# Shaping an antibody against a KOW domain-containing protein

The target is a KOW domain-containing protein from Caudoviricetes: MTKFKTGDRVVVARGSNAKLGCKGEVTHYGSVQGTVFVLLDGDTPNNLRWFYEESLDLLVDTPETAPFNLCPKQLAVLEAATELSEARIKFEKALDALNNKQ

The starting antibody Fv, with its heavy chain (HC) and light chain (LC) each numbered sequentially: VH: QVQLVQSGAEVKKPGASVKVSCKASGYTFTYYLIHWVRQAPGQGLEWMGTIRVPLGTPNYAQKFQGRVSMTRDTSTSTVYMELSSLRYEDTAVYYCARDRGDDDDEDEYYETITFDYWGQGTLVTVSS VL: QSVLTQPASVSGSPGQSITISCTGTSSDNVGINFVSWYQQHPGKAPKLMIYEDDERASGVSSRFSGSKSGNTASLTISGLQAEDEADYYCFSELINSGIVFGGGTKLTVL

Predicted structure:
Amino acid sequence: MTKFKTGDRVVVARGSNAKLGCKGEVTHYGSVQGTVFVLLDGDTPNNLRWFYEESLDLLVDTPETAPFNLCPKQLAVLEAATELSEARIKFEKALDALNNKQ
Amino acid sequence: QVQLVQSGAEVKKPGASVKVSCKASGYTFTYYLIHWVRQAPGQGLEWMGTIRVPLGTPNYAQKFQGRVSMTRDTSTSTVYMELSSLRYEDTAVYYCARDRGDDDDEDEYYETITFDYWGQGTLVTVSS
Amino acid sequence: QSVLTQPASVSGSPGQSITISCTGTSSDNVGINFVSWYQQHPGKAPKLMIYEDDERASGVSSRFSGSKSGNTASLTISGLQAEDEADYYCFSELINSGIVFGGGTKLTVL
């Protein structure tokens, strides 16, 4: 008896600290009983990951809340990278201003 | 330091059973799957099955279904693999191996099957 | 014969680079699942070298690298050294064949 079927939209709701909150699509059940392979949003089709059934919750069809479904930890990294880029630009501008002063 | 220490070599007759132990230390025993992998002399590696340590739930390769039993004792941090109705072709080194799991997680949740630490191996010889 | 095909042997001289392949069948395509690689010296337990196609295990030399393209995973060893002489196994969980190791490759350093 399986909790999910191919194509189900799911979220990692429990267990995995690294993937908590990630969303994806169920592809198939694994060889270890109770394991489910999921293509997480943002992963390429050749990077399937498995989770225990009890780690996943079914996502019901609802209006899209975001067109880009990064995992929470991936989103945090992207936000940090943006801040770093902005800080580098500020530093470079300050250095340029210093070098141009008489 | 993670360590898996297995029981010593065994010599058995065809039709007998063998039970190999694997004692884990240096990590939280209940957070990781333990797998069993065997290697016949001069041959490659063959996955036999796995056990979810906290629940004691085993999953066996189809080839061994009906002949293998995998159990654990959380009070001694030990897993066991028992193979019955032994045949000459069961002569092999038997390894326990820990699944890497999610290295940041204190729960038994896994993204891929990966064997990060191995026991030293237990030679089982089936001879008449 | 394993559904994951590796060459039976490869050889190289010290300092060279060598590559060991691991190829699935048309129905058990390694391109859709992660591959890991294990090194085994004679009489010793296997050791994890690469996981998730290209991630180096802790303590493994940067001379070891992994990649995957199409239905073939590859382990590359650069700057070949005598200590690299060992057997190497790929591993994956395949949709039809399940959990499987490749047949293994003996690396000889000449």
């Amino acid at each position: 008896m399986t909790k999910f079927k191919t194509g189900d939209r799911v979220v990692v709701a429990r267990g995995s600290n690294a993937k908590l909150g990630c969303k994806g699509e169920v592809t198939h059940y694994g060889s270890v009983q109770g394991t489910v392979f999921v293509l997480l949003d943002g992963d390429t089709p050749n990077n399937l990951r498995w989770f225990y059934e009890e780690s996943l919750d079914l996502l019901v069809d609802t209006p899209e809340t975001a067109p880009f479904n990064l995992c929470p930890k991936q989103l945090a990294v992207l936000e940090a990278a943006t801040e770093l880029s902005e800080a580098r630009i500020k530093f470079e501008k300050a250095l340029d201003a210093l070098n141009n002063k008489q | 330091q993670v360590q898996l220490v297995q029981s010593g070599a065994e010599v058995k007759k065809p039709g007998a059973s063998v039970k190999v132990s694997c004692k884990a230390s240096g990590y939280t025993f209940t957070y990781y799957l333990i797998h069993w992998v065997r290697q016949a002399p001069g041959q490659g590696l063959e996955w036999m099955g796995t056990i979810r340590v906290p629940l004691g739930t085993p999953n066996y390769a189809q080839k061994f279904q009906g002949r293998v039993s995998m159990t654990r004792d959380t009070s001694t941090s030990t897993v066991y693999m028992e193979l019955s109705s032994l045949r000459y072709e069961d002569t092999a080194v038997y390894y326990c191996a820990r699944d890497r799991g999610d290295d940041d997680d204190e729960d038994e949740y896994y993204e891929t099957i990966t064997f990060d630490y191995w026991g030293q191996g237990t030679l089982v010889t089936v001879s008449s | 014969q394993s559904v994951l095909t590796q060459p039976a042997s490869v050889s190289g001289s010290p300092g060279q680079s060598i590559t060991i392949s691991c190829t699935g069948t048309s129905s058990d395509n390694v391109g859709i699942n992660f591959v890991s690689w294990y090194q085994q010296h004679p009489g010793k337990a296997p050791k994890l070298m690469i996981y998730e196609d290209d991630e180096r295990a802790s303590g493994v030399s940067s001379r070891f690298s992994g990649s995957k393209s199409g239905n073939t995973a590859s382990l590359t060893i650069s700057g070949l050294q005598a200590e690299d002489e060992a057997d190497y196994y790929c591993f994956s969980e395949l949709i039809n064949s399940g959990i499987v190791f490749g047949g293994g490759t003996k690396l000889t350093v000449l």

All structures and binding effects described here come from prediction rather than measurement.

## CDR-H2, CDR-H3 and the light-chain loops

What happens with HC D105F/E108N plus LC N33G? The variant is expected to be a weaker binder than the parent, the best design so far. HC D105 lay against target S16 and N17, hydrogen bonding to the N17 backbone, while HC E108 met Y52 and LC N33 grazed F37, N46 and L48. Phenylalanine cannot make that hydrogen bond, but the variant has no reliable placement, leaving the cause open.

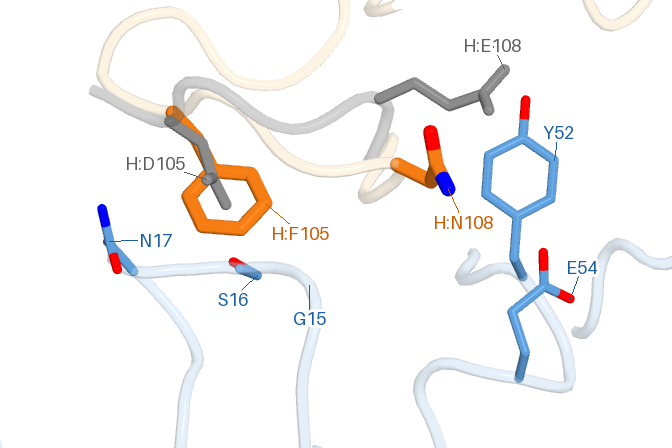
HC D105F/E108N near target S16, N17 and Y52, with old side chains gray, new ones orange and target residues blue. In every panel, a dashed line is a polar contact in that particular model; the text counts only contacts that most of the models share.

How does HC R52D/N59R/D105F fare? The modelled interaction gets weaker. In the parent, HC R52 rests on target Y52 and forms a salt bridge with E54, and HC N59 contacts V32 and hydrogen bonds to the Q33 backbone. An aspartate facing E54 could turn attraction into repulsion, although this variant's position is also too uncertain to read new contacts.

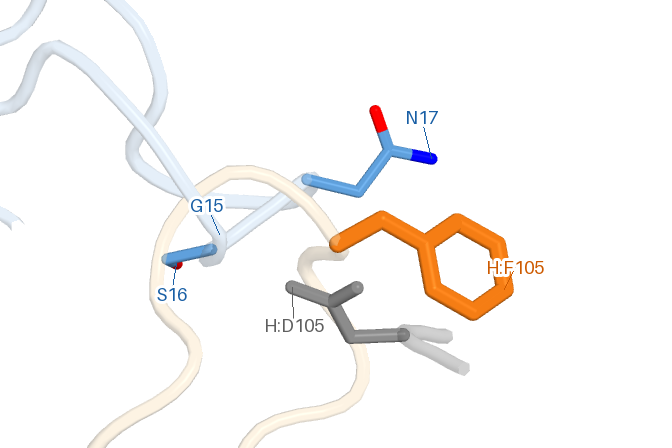
HC D105F beside target G15, S16 and N17, with the variant laid onto the parent's pose.

What about HC R52W with LC D53N? The pair is predicted to impair binding, and no dependable pose emerges. LC D53 only brushed target N47. At HC 52, tryptophan might stack with target Y52, but it lacks the positive charge that paired with E54, a plausible cost.

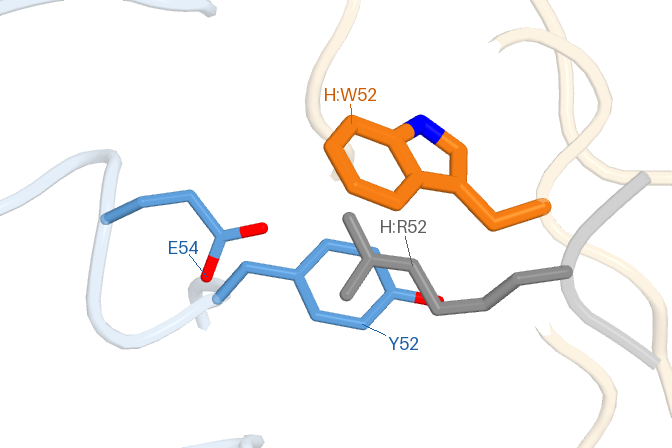
HC R52W beside target Y52 and E54.

And if LC D53N accompanies HC D107Y? The modelled interface improves, and this variant becomes the parent. LC N53 hydrogen bonds to target N47, perhaps because an amide can donate as well as accept. Nearby, LC K68 gains a hydrogen bond to N47, and LC N33 to the L48 backbone. HC 107 loses its contact with G15, and HC E108 and Y110 ease off Y52. The new contacts point to the light chain, though the swaps are not separated.

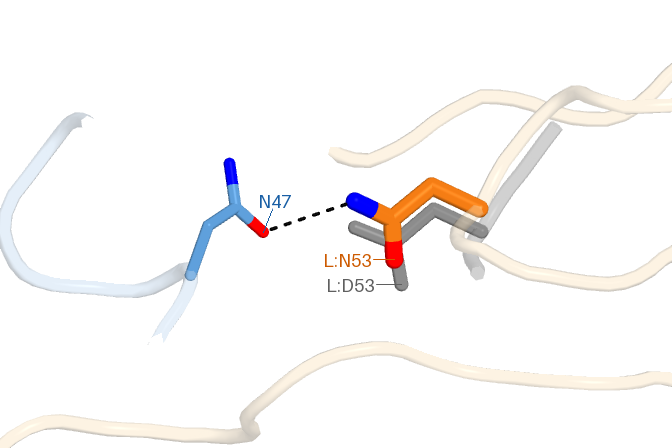
LC D53N beside target N47.

## The target's K19, R49 and W50 patch

What does HC D105N/Y110F with LC I99T do? It is predicted to be damaging. HC 110 moves from target K19 to W50 and Y52, and the marginal contact at HC 105 narrows to S16. The smaller LC T99 scarcely reaches S31, LC E93 loses its hydrogen bond to the S31 backbone, and HC T50 leaves V32. Those losses may outweigh the new aromatic packing.

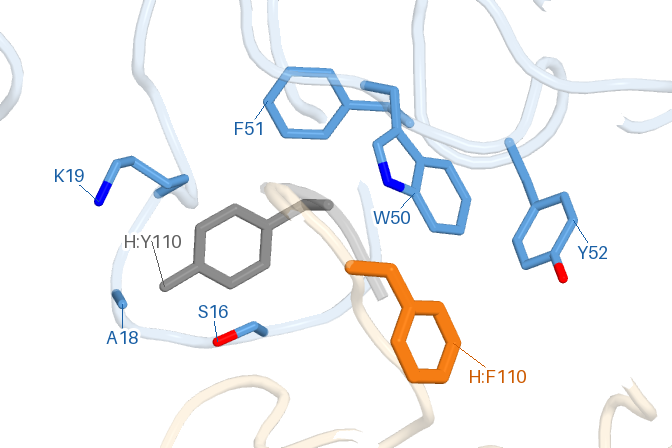
HC Y110F among target K19, W50, F51 and Y52.

How do HC Y110L and LC E52D compare with the parent? Together they are expected to make a weaker binder. HC Y110 leaned on target K19, whereas leucine finds no lasting partner. LC D52 keeps the negative charge but loses the salt bridge with R49, probably because it is one carbon shorter.

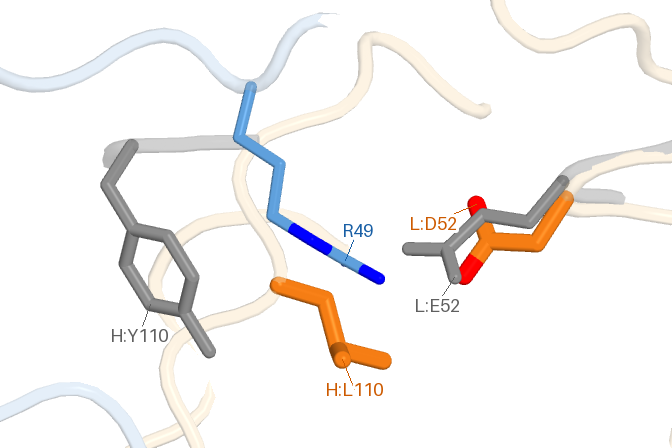
HC Y110L and LC E52D with target R49, the parent laid onto the variant's pose.

What comes of HC E108D/Y109M/E111V? The modelled interface deteriorates. HC M109 sits more firmly against target G15 than tyrosine did, and HC 108 remains peripheral. HC V111 keeps the backbone hydrogen bond with W50 and still touches R49, but gives up glutamate's salt bridges to K19 and R49. A nonpolar side chain may be a poor fit between these charged residues.

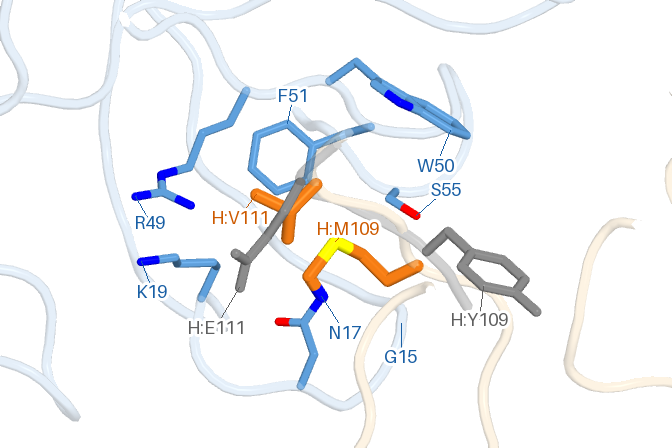
HC Y109M/E111V near target G15, K19, R49 and W50.

## Around the target's Q33, L48 and W50

What is the effect of HC N59V with LC N33I? The modelled interaction gets much weaker, and the antibody has no trustworthy placement. Each asparagine hydrogen bonded to the target's backbone, HC N59 at Q33 and LC N33 at L48, while lying against the surface. Branched hydrocarbon side chains cannot do that and may leave those backbone groups without partners.

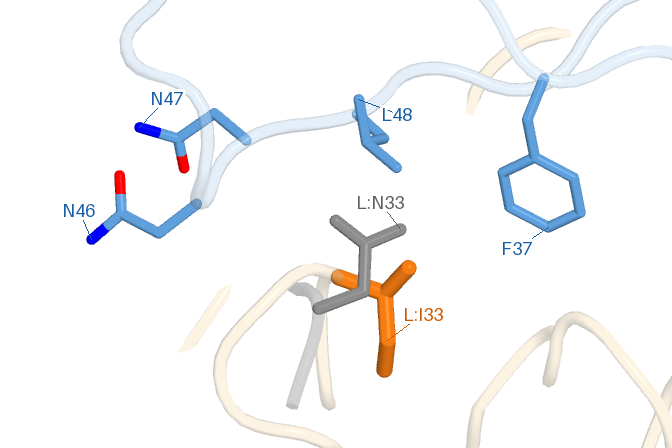
LC N33I near target F37, N46, N47 and L48.

Where does HC D102L/Y110S lead? It is predicted to impair binding. HC D102 skimmed target S16, A18 and K19, and leucine makes no stable contact. HC S110 trades tyrosine's contact with K19 for packing and a backbone hydrogen bond at W50, but HC L33 loses its own hold on W50. The exchange apparently falls short.

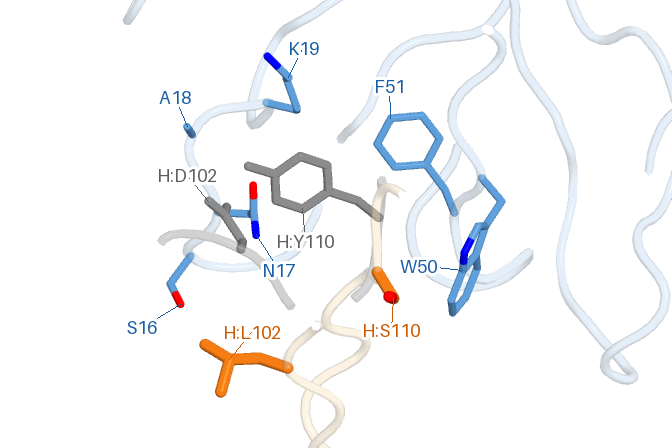
HC D102L/Y110S near target S16, A18, K19 and W50.

What about HC D105N with LC N33S? This variant is expected to be a weaker binder. LC S33 loses the packing and backbone hydrogen bond at target L48 and just grazes N46, while LC K68 lets go of N47. HC 105 loses its faint contacts. Although HC Y109 gains K19 and F51 and HC Y110 regains Y52, serine seems too short to sustain the light-chain network.

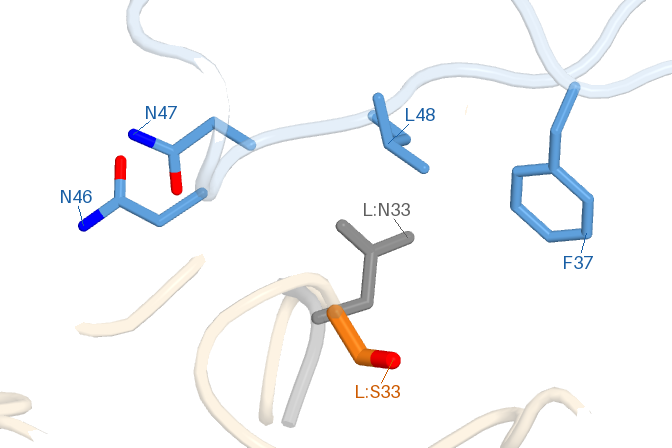
LC N33S near target N46, N47 and L48.

How does the interface respond to HC G101P/E111D plus LC E93D? The modelled interaction weakens. HC D111 retains target R49 and the W50 backbone but no longer reaches K19. LC D93 keeps F37 and the S31 side chain but loses the S31 backbone, and LC N33 comes away from L48. Shorter reach may explain part of this. HC 101 has no steady contact either way, so contacts say little about the proline.

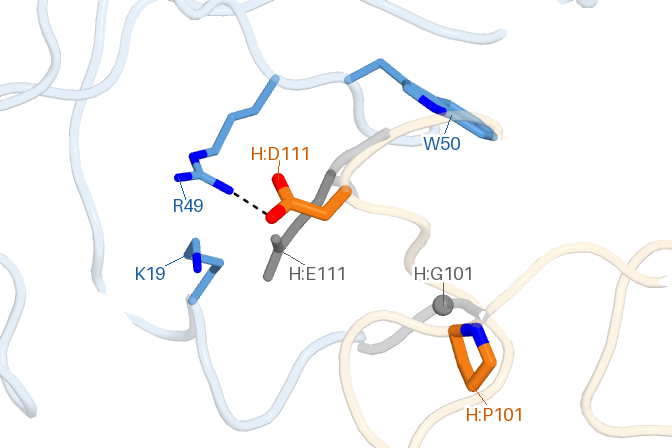
HC G101P/E111D with target K19, R49 and W50.

## CDR-H3 between the target's W50 and G15 loop

What does HC I113F do alone? It is predicted to be advantageous, giving a new parent. Isoleucine merely brushed target V32 and W50, whereas phenylalanine nestles against both and F37, probably filling spare room in a hydrophobic patch. HC T112 gains a backbone hydrogen bond to W50, and HC Y110 returns to Y52. LC E93 switches its hydrogen bonding from S31 to H28, and LC I99 leaves S31.

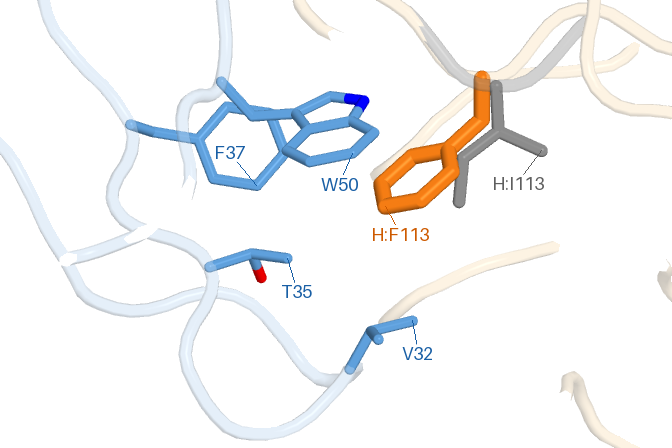
HC I113F among target V32, T35, F37 and W50.

What follows from HC E108S with LC G31R? The modelled interface deteriorates. HC E108 rested on target N17, while serine only skims G15, S16 and Y52. LC 31 has no steady contact before or after. HC D102 gains a hydrogen bond to S16 and LC E93 returns from H28 to S31, but HC E111 loses its backbone pairing with W50, which may matter more.

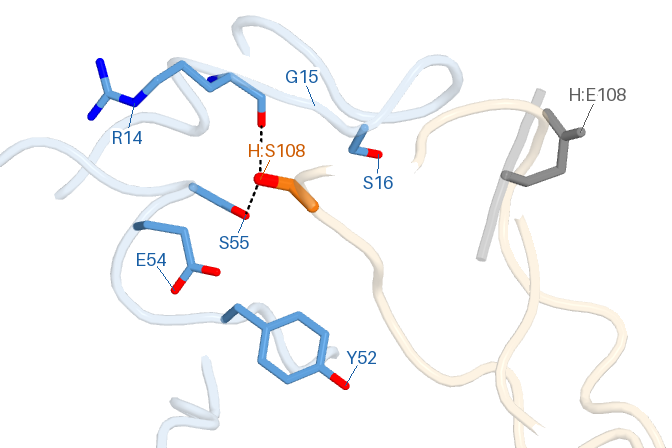
HC E108S near target G15, S16 and Y52, with the parent laid onto the variant's pose.

How does HC Y109S/E111S/F113T perform? It is predicted to improve binding and becomes the parent. HC S111 gives up the salt bridges but fits against target K19, R49 and F51, hydrogen bonds to R49 and keeps the W50 backbone pairing. HC T113 replaces aromatic packing with a hydrogen bond to W50. HC S109 lightly touches G15 through A18, where tyrosine had no steady contact.

Elsewhere, HC D102 gains A18 and HC E106 gains N17, while the HC T50–V32, HC T112–W50 and LC E93–H28 contacts disappear. Smaller side chains may let the loop seat better, but no single swap can take the credit.

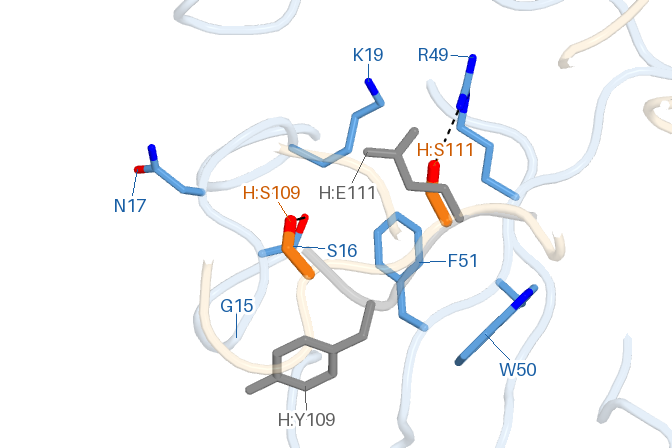
HC Y109S/E111S near target G15, S16, K19, R49, W50 and F51.

What if HC S109Y and LC N53D restore the original residues there? The variant is expected to be a much weaker binder. HC Y109 presses against target G15, S16, K19 and F51, yet HC E106 loses N17. LC D53 drops the hydrogen bond to N47 and only grazes it. The lost bond, a ring that displaces the loop, or both could be responsible.

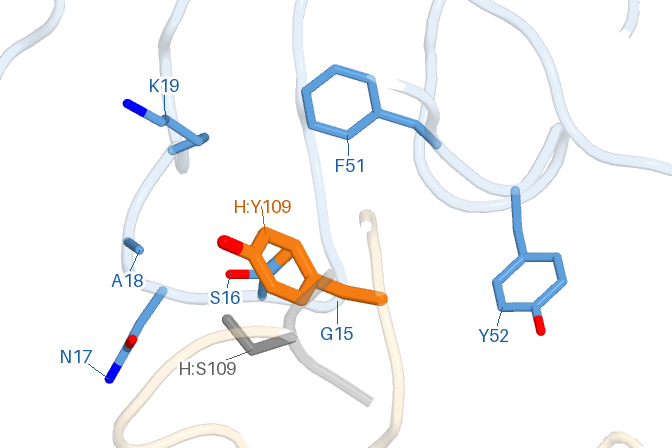
HC S109Y among target G15, S16, N17, K19 and F51.

## The whole interface

The best design carries HC D107Y/Y109S/E111S/I113T and LC D53N. It has a confidently modelled interface and is expected to be a much stronger binder than the start.

Its sequence is: VH: QVQLVQSGAEVKKPGASVKVSCKASGYTFTYYLIHWVRQAPGQGLEWMGTIRVPLGTPNYAQKFQGRVSMTRDTSTSTVYMELSSLRYEDTAVYYCARDRGDDDDEYESYSTTTFDYWGQGTLVTVSS VL: QSVLTQPASVSGSPGQSITISCTGTSSDNVGINFVSWYQQHPGKAPKLMIYENDERASGVSSRFSGSKSGNTASLTISGLQAEDEADYYCFSELINSGIVFGGGTKLTVL

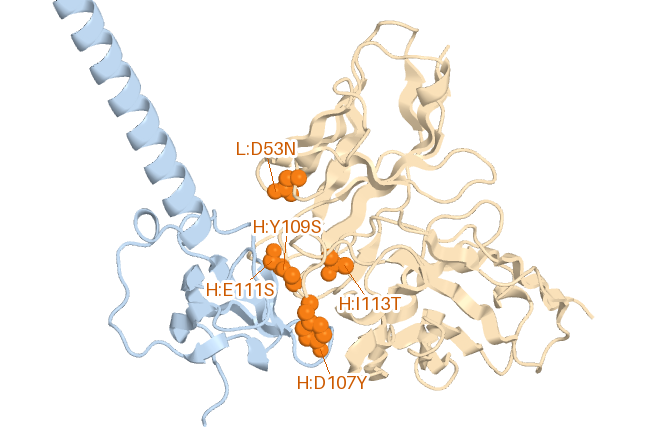
The final complex, with the target pale blue, the antibody pale orange and side chains that differ from the start as orange spheres.

The predictions favor a binder centered on target R49 and W50. HC L33 and Y110 lie against W50, and HC 111 pairs with its backbone. Serine works at HC 111 alongside serine at 109 and threonine at 113, so charge there is optional. Valine and aspartate at 111, which lose K19, appear only in weaker variants. HC 113 can engage W50 with either an aromatic ring or a hydroxyl.

Around that center, the models favor polar side chains of the right length: asparagines at LC 33, LC 53 and HC 59 for target L48, N47 and Q33, with LC K68 supporting N47. They also favor keeping LC E52 opposite R49, HC R52 opposite E54 and LC E93 at S31, with LC F34 covering N47 through R49.

They disfavor shortening those glutamates, removing the HC R52 charge, replacing HC Y110 or exchanging the backbone-binding asparagines for hydrophobic residues. Because those swaps all came in combinations, the warnings are inferences.